Side-chain replacements in a minibinder designed against universal stress protein

Target, universal stress protein: MFEKIVLAVDGSHHSRKAVPVAADVARKSNAEVVVVHVREHMVDLGGTWEQESLSAANAIVDDVSKELQEAGVTARTSVRRSLAGSGRIAQEIIEAADEADASLIVMGSRGVSNIRSLLLGSVAHKVLQMSSQPVLVAR

Starting binder, 74 residues: SEEEEEELREEAREIIEAILEELRDAGIAEVEEVEILTFDEDGDGVIFRVPLRMLDNGTDAELYFWVRDARRRR

The two are predicted to dock like this:
């Protein structure tokens, strides 16, 4: 069924809603979860710099991995990088899923009150458009 | 064409229903209905949206799956 699952998180309250959903699917499927976070970096005349420290990014995925392990789920972490403003966060998530041979991507939606359209954040929308795997969105 | 859309829709339905059967059999989620969405983005696929109620925690979730016809690239 599902053997590998990618769980994409960004440390926000909305992304954390996906953790119990991923845990439930993974536990009942005996799947491994790869916890993915994409760090953004900036490039300017002074060089490259990070908006988010490596230790902050590691804390995000380590906290989620610990929660999954406490729920009885095998988990590992992947911190990836993307150029800020490039629109490549979704691509990094999909590449992580392809590298892991994952059959499901789990992520949170941005909590928006737009009831006239799909209530997906821009990253989730792009992941759906670009991915060949099903995408499970936690509300 | 209408015939190509119907063939793609049926193929996509078979795939999504197999996934849903596995979710139900594993006791992961309740599935109430399958909603077919069609993005008017170049007309190259069918998007399914399936509302779910996660059984262990009662959280609402949605399964999305985009089935594309690779033969209709742009």
């Amino acid at each position: 069924m599902f053997e590998k699952i990618v769980l994409a998180v960004d440390g926000s309250h909305h992304s954390r809603k996906a953790v119990p959903v991923a845990a439930d699917v993974a536990r009942k499927s005996n799947a491994e979860v790869v916890v993915v976070h994409v760090r953004e970096h900036m490039v300017d005349l002074g060089g490259t710099w990070e908006q988010e420290s490596l230790s902050a990014a590691n804390a995000i995925v380590d906290d989620v991995s610990k929660e999954l392990q406490e729920a009885g789920v095998t988990a590992r972490t992947s911190v990836r990088r993307s150029l800020a403003g490039s629109g490549r966060i979704a691509q990094e998530i999909i590449e992580a899923a392809d590298e892991a041979d994952a059959s499901l991507i789990v992520m949170g939606s941005r909590g928006v009150s737009n009831i006239r359209s799909l209530l997906l954040g821009s990253v989730a929308h792009k992941v759906l458009q670009m991915s060949s795997q099903p995408v499970l969105v936690a509300r | 064409s209408e015939e190509e859309e119907e063939e793609l829709r049926e193929e996509a339905r078979e795939i999504i229903e197999a996934i849903l059967e596995e979710l139900r059999d594993a006791g992961i989620a309740e599935v109430e209905e399958v909603e077919i969405l069609t993005f008017d983005e170049d007309g190259d696929g069918v998007i399914f949206r399936v509302p779910l109620r996660m059984l262990d925690n009662g959280t609402d979730a949605e399964l999305y799956f985009w089935v594309r016809d690779a033969r209709r690239r742009r």

All structures were computed, so every effect on binding described here is a prediction and not a measurement.

The first mutant made two replacements in binder strand 4: D60A, where the backbone had paired with target R139, and A61V, where alanine had rested on target L136. Against the starting design, the initial baseline, they were predicted to be tolerated but were not kept. V61 additionally reached target V21, while A60 lost the backbone bond and binder T59 left V21, so gains and losses may have cancelled.

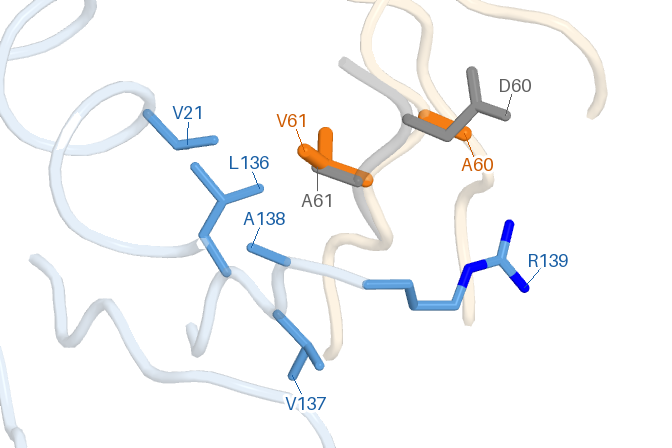
D60A and A61V near target V21, L136 and R139, with old side chains gray, new ones orange and target residues blue. Only one of the repeated predictions is pictured each time, with dashes for its possible hydrogen bonds; the discussion ignores those that don't recur across predictions.

L37M, E62L and L63V came next. L37 had grazed target L118, E62 had paired its backbone with target V137 and formed a salt bridge with target R139, and L63 had lain against target L136. The mutant was predicted to bind worse and was discarded. No reliable complex emerged, though losing the charge pair and shortening the leucine were plausible causes.

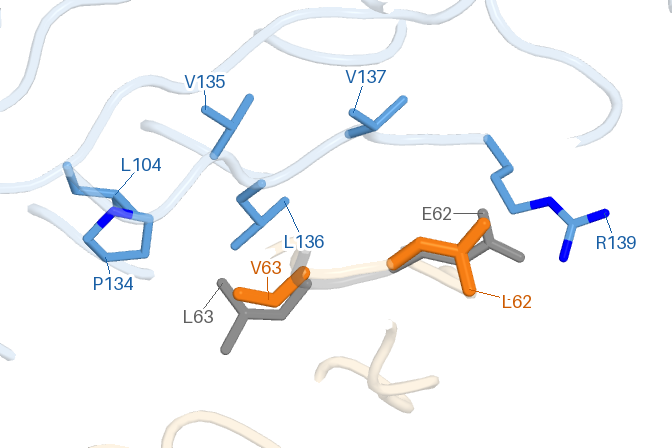
E62L and L63V beside target L136, V137 and R139.

F65W and R68I altered strand 4, where F65 had covered target Q133 and P134 and R68 had hydrogen-bonded to the backbone of target Q129. The pair was predicted to weaken binding greatly and was dropped. The binder could not be placed with certainty. Tryptophan may have been too bulky, or isoleucine unsuited to a polar spot.

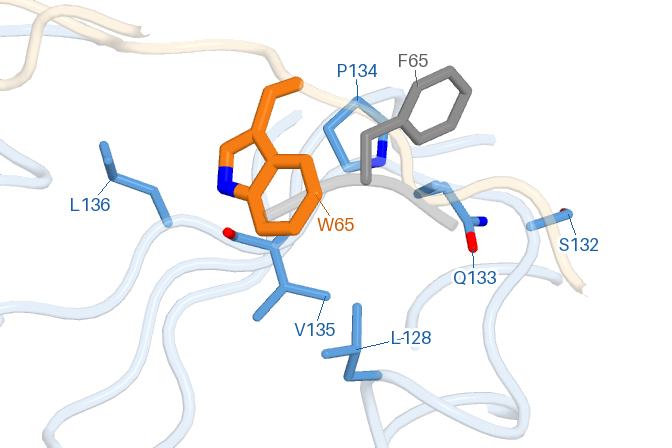
F65W, overlaid on the baseline pose, near target Q133 and P134.

L8A changed a helix residue with no lasting target contact, and N57D a loop residue at the fringe of target P20 and D24. Binding was predicted to be unchanged, and the baseline stood. D57 only skimmed P20, suggesting that neither position contributed much.

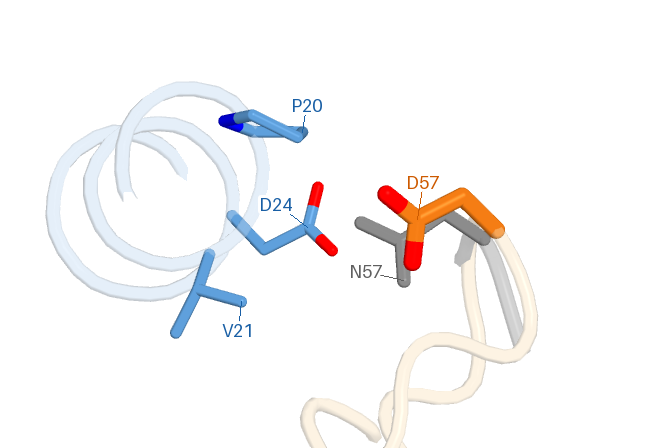
N57D near target P20, V21 and D24.

A26R replaced a helix alanine that had just reached target K28, and E35P a loop residue outside the interface. This mutant was predicted to bind more tightly and became the baseline. R26 lay along target K28 and S29 and hydrogen-bonded to the K28 backbone, while binder Y64 lost a hydrogen bond to target R139. Arginine's reach probably helped, although P35, still without contacts, might have stiffened its loop.

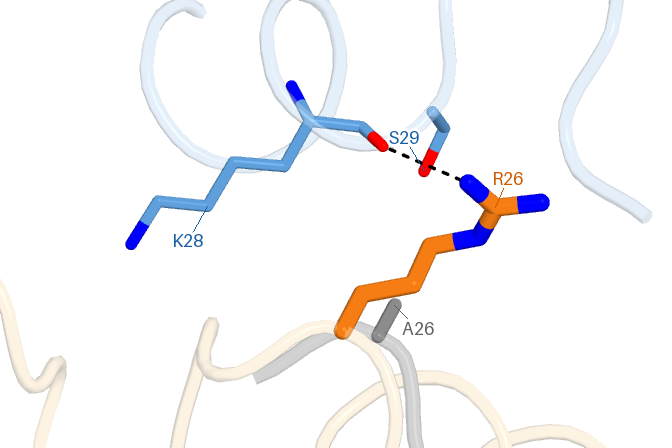
A26R beside target K28 and S29.

M54R and T59Q were then combined with D60A and A61V. M54 had rested on target V21, which T59 had only brushed. D60 had paired with the backbone of target R139, and A61 had lain loosely along target L136 to R139. The set was predicted to boost binding and was adopted. R54 kept the V21 contact and formed a salt bridge with target D24, Q59 hydrogen-bonded to the backbone of target K17, A60 held the backbone pairing, and V61 sat against V21 and L136. Binder D56 and N57 lost contacts with D24. Since D60A and A61V had been neutral earlier, the gain probably involved R54 or Q59.

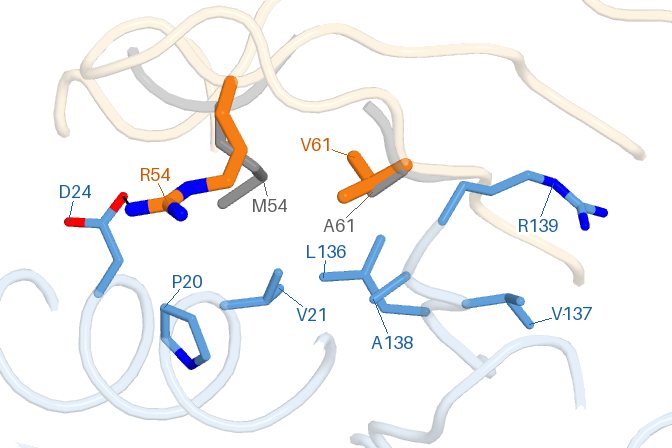
M54R and A61V near target V21, D24 and L136.

E22A and W66S shortened side chains that had lain against target M1 and F2, and target L128 and Q129, respectively. They were predicted to be advantageous and were carried forward. Both new residues made only faint contact, and binder R26 switched its hydrogen bonding to target S29 and the M1 backbone. The contacts did not readily explain the gain, though smaller residues may have let the binder settle better.

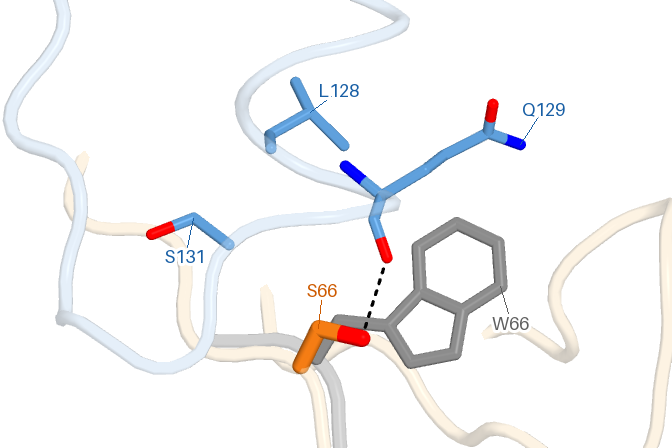
W66S near target L128, Q129 and S131.

I28E, E62M and L63Q changed a loop isoleucine set against target V25 and K28, the glutamate paired with target R139, and the leucine on target L136. The mutant was predicted to bind far more weakly and was rejected. No dependable pose was found. Putting polar groups at two hydrophobic contacts while removing a salt bridge offered several possible causes.

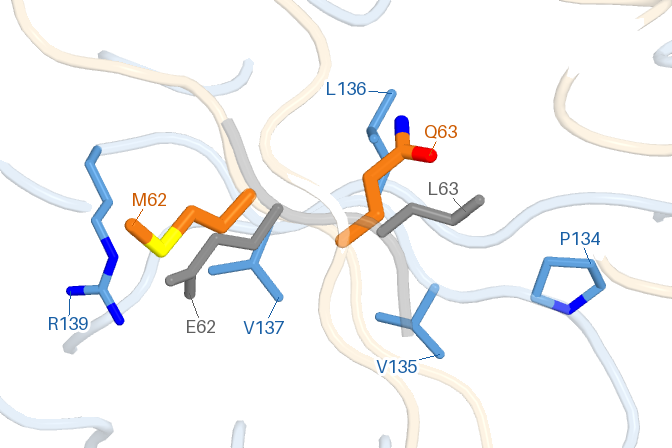
E62M and L63Q, overlaid on the baseline pose, beside target L136, V137 and R139.

E62Y changed the partner of target R139 again, alongside Y64D, where tyrosine had covered target L128 and V137 and paired with the V135 backbone. These replacements were predicted to diminish binding and were not kept. Both backbone pairings survived, but Y62 offered R139 a hydrogen bond and packing in place of a salt bridge. D64 lost the V137 contact, and binder I47 left L128. A short acid was probably a poor cover for this hydrophobic patch.

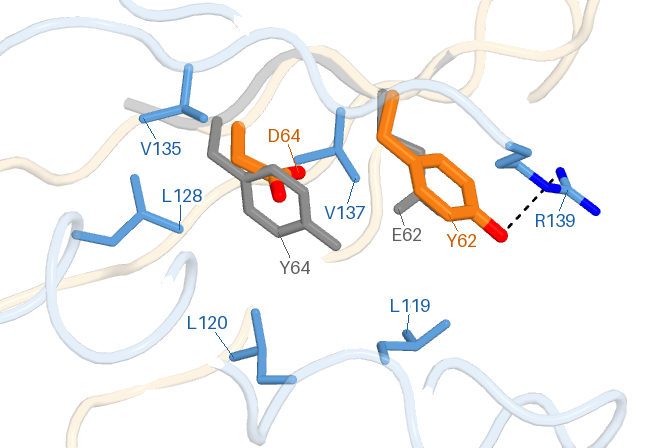
E62Y and Y64D near target L128, V135, V137 and R139.

In the next mutant, I19A, D40A and F65I, the old residues had touched target M1, F2 and P134 (I19), Q129 lightly (D40), and Q133 and P134 (F65). It was predicted to bind about as well as the baseline, which was retained. A19 made little contact, I65 kept P134, and binder E41 gained hydrogen bonds to target H125 and Q129. These may have offset the lost packing, and an aromatic ring appeared dispensable at position 65.

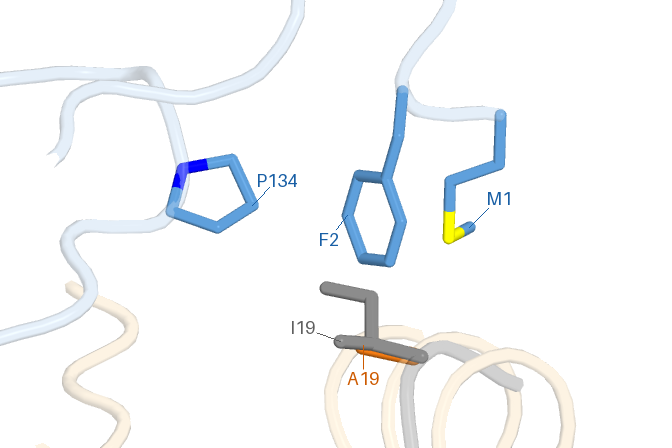
I19A near target M1, F2 and P134.

E62M and R68I together removed the side chains that had engaged target R139 and the Q129 backbone. The combination was predicted to be severely damaging and was discarded. Modelling gave no trustworthy complex. Both replacements had already appeared in unfavorable mutants, so either could have been responsible.

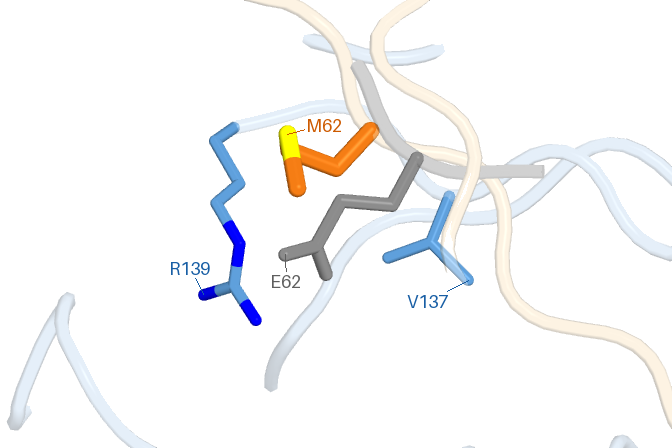
E62M, overlaid on the baseline pose, beside target V137 and R139.

A22L enlarged a residue at the edge of target M1 and F2, while Y64F removed the hydroxyl from the ring on target L128 and V137. Both were predicted to be tolerated, without displacing the baseline. L22 scarcely met M1, whereas F64 kept the tyrosine's contacts and added target L120. The ring, rather than its hydroxyl, seemed to matter.

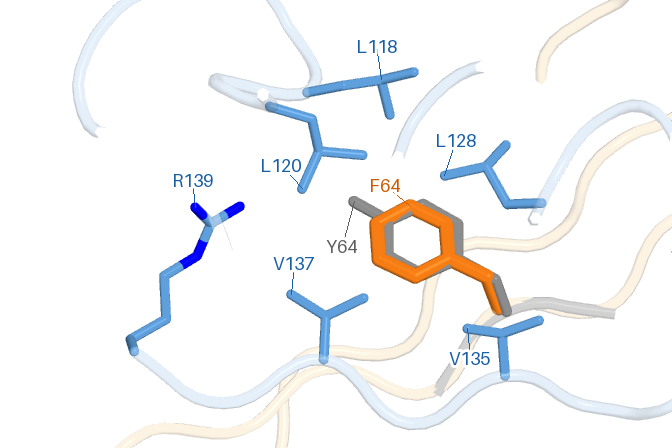
Y64F among target L118, L120, L128 and V137.

E62F, Y64I and S66V changed alternating residues of strand 4, which had respectively bound target R139, covered target L128 and V137, and skimmed target L128, Q129 and S131. The mutant was predicted to bind much worse and was dropped. Its placement was uncertain, but the added hydrophobicity apparently could not substitute for the acid at 62 and the ring at 64.

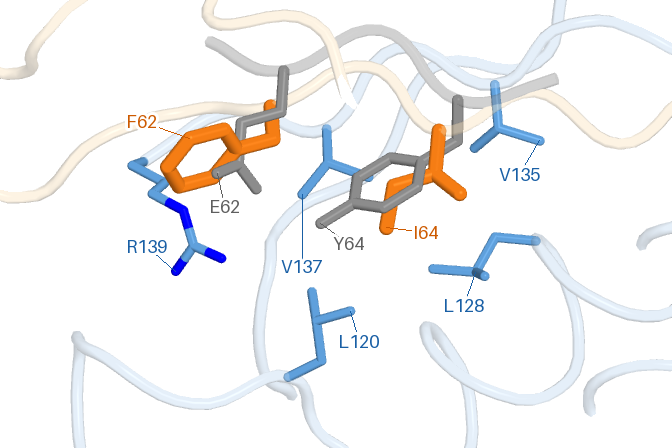
E62F and Y64I, overlaid on the baseline pose, near target L128, V137 and R139.

A22L, I28T, L52F and E62D followed. A22 had brushed target M1 and F2, I28 had rested on target V25 and K28, L52 had grazed target L136, and E62 had bound target R139. The set was predicted to diminish binding sharply and was rejected. No credible pose remained, even with the charge at 62 preserved. Aspartate may have been too short, threonine too polar or phenylalanine too large, whereas A22L had been tolerated before.

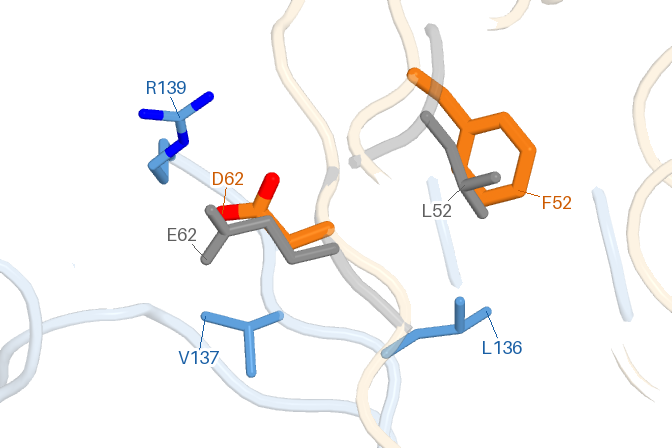
L52F and E62D near target L136, V137 and R139.

D40P and E41D altered a loop lying loosely near target H125 and Q129. They were joined by R54K, at the contact with target V21 and D24, and R68K, at the hydrogen bond to target Q129. The predicted effect on binding was neutral, and the baseline stood. K54 preserved the salt bridge, so either basic residue seemed suitable. P40, D41 and K68 made no lasting contacts and binder D56 lost its salt bridge with target K28, suggesting that these interactions were dispensable.

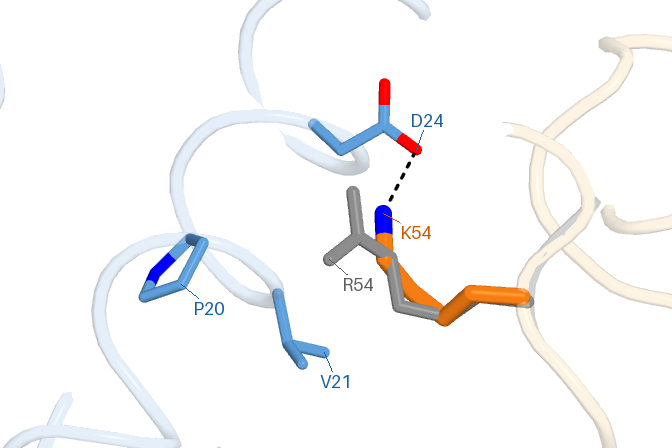
R54K near target P20, V21 and D24.

R9L, G45R and D69A all changed residues without persistent target contacts. The mutant was predicted to strengthen binding and became the baseline. R45, in strand 3, hydrogen-bonded to the backbone of target Q129, which binder R68 released. L9 and A69 stayed out of contact. R45 may have been the better-placed donor, but effects on the binder's own fold could not be excluded.

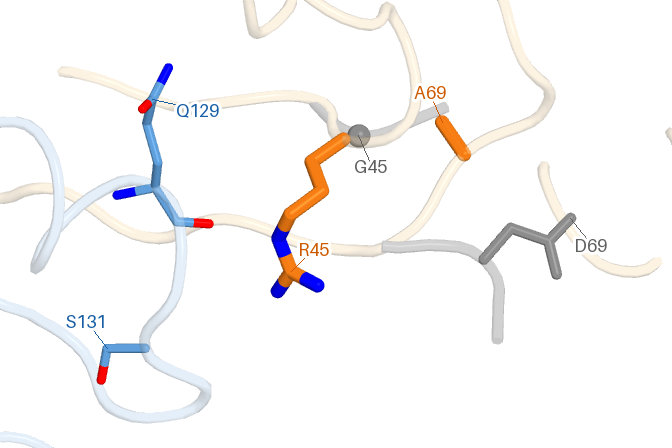
G45R and D69A near target Q129 and S131.

E33Q, D40N, D56N and E62Q converted acids to amides. E33 had been clear of the target, D40 had touched target Q129, and D56 and E62 had formed salt bridges with target K28 and R139, respectively. The result was predicted to be highly damaging and was not kept. The binder shifted, rearranging its helix contacts. N40 gained a hydrogen bond to Q129 and Q62 still paired with the target V137 backbone, but both salt bridges vanished. As the D56 bridge had been lost harmlessly before, the charge at 62 was the stronger suspect.

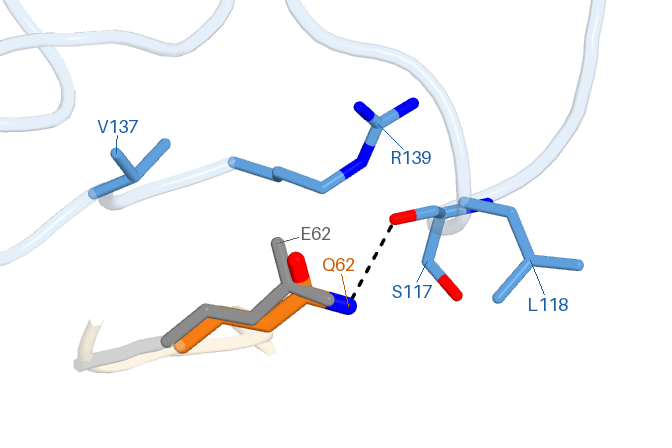
E62Q near target V137 and R139.

I16L and E30R changed a helix residue and a strand residue, both outside the interface. Binding was predicted to remain about the same, and the baseline was kept. Neither new residue engaged the target, and the loss of contacts from binder F65 to target Q133 and from binder S66 to target Q129 seemed to cost little.

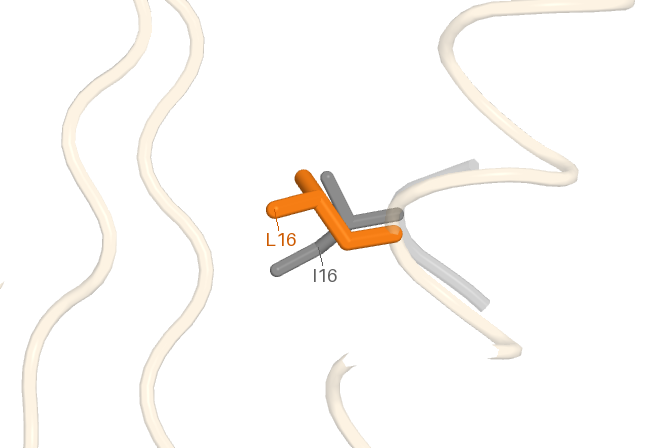
I16L, with no target residue close enough to be drawn.

The best design carried R9L, E22A, A26R, E35P, G45R, M54R, T59Q, D60A, A61V, W66S and D69A. It was predicted to bind far better than the starting design, with a confidently modelled interface.

Final binder: SEEEEEELLEEAREIIEAILEALRDRGIAEVEEVPILTFDEDGDRVIFRVPLRRLDNGQAVELYFSVRAARRRR

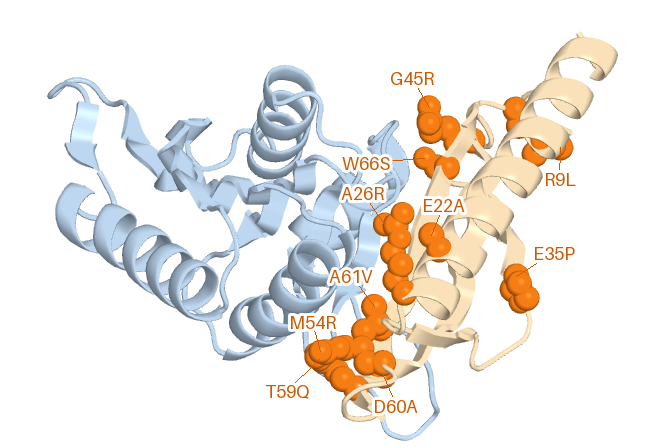
The final complex, with the target pale blue, the binder pale orange and side chains differing from the start shown as orange spheres.

Overall, the predictions favored a binder strand that paired through positions 60, 62 and 64 with the backbone of target R139, V137 and V135. Along it, they favored glutamate at 62 for target R139, tyrosine or phenylalanine at 64 over target L128 and V137, hydrophobic residues at 61 and 63 against target L136, and phenylalanine or isoleucine at 65 on target P134. Around this strand, the better designs had isoleucine at binder position 28 against target V25, a basic residue at 54 for target D24, small residues at 22 and 66, and long hydrogen-bond donors at 26, 45 and 59 that reached the target backbone.

Every mutant that replaced binder E62 was predicted to bind worse, although that replacement was never tested alone. With the same caveat, the predictions argued against polar residues at binder positions 28 and 63, loss of the ring at 64, tryptophan at 65 and isoleucine at 68.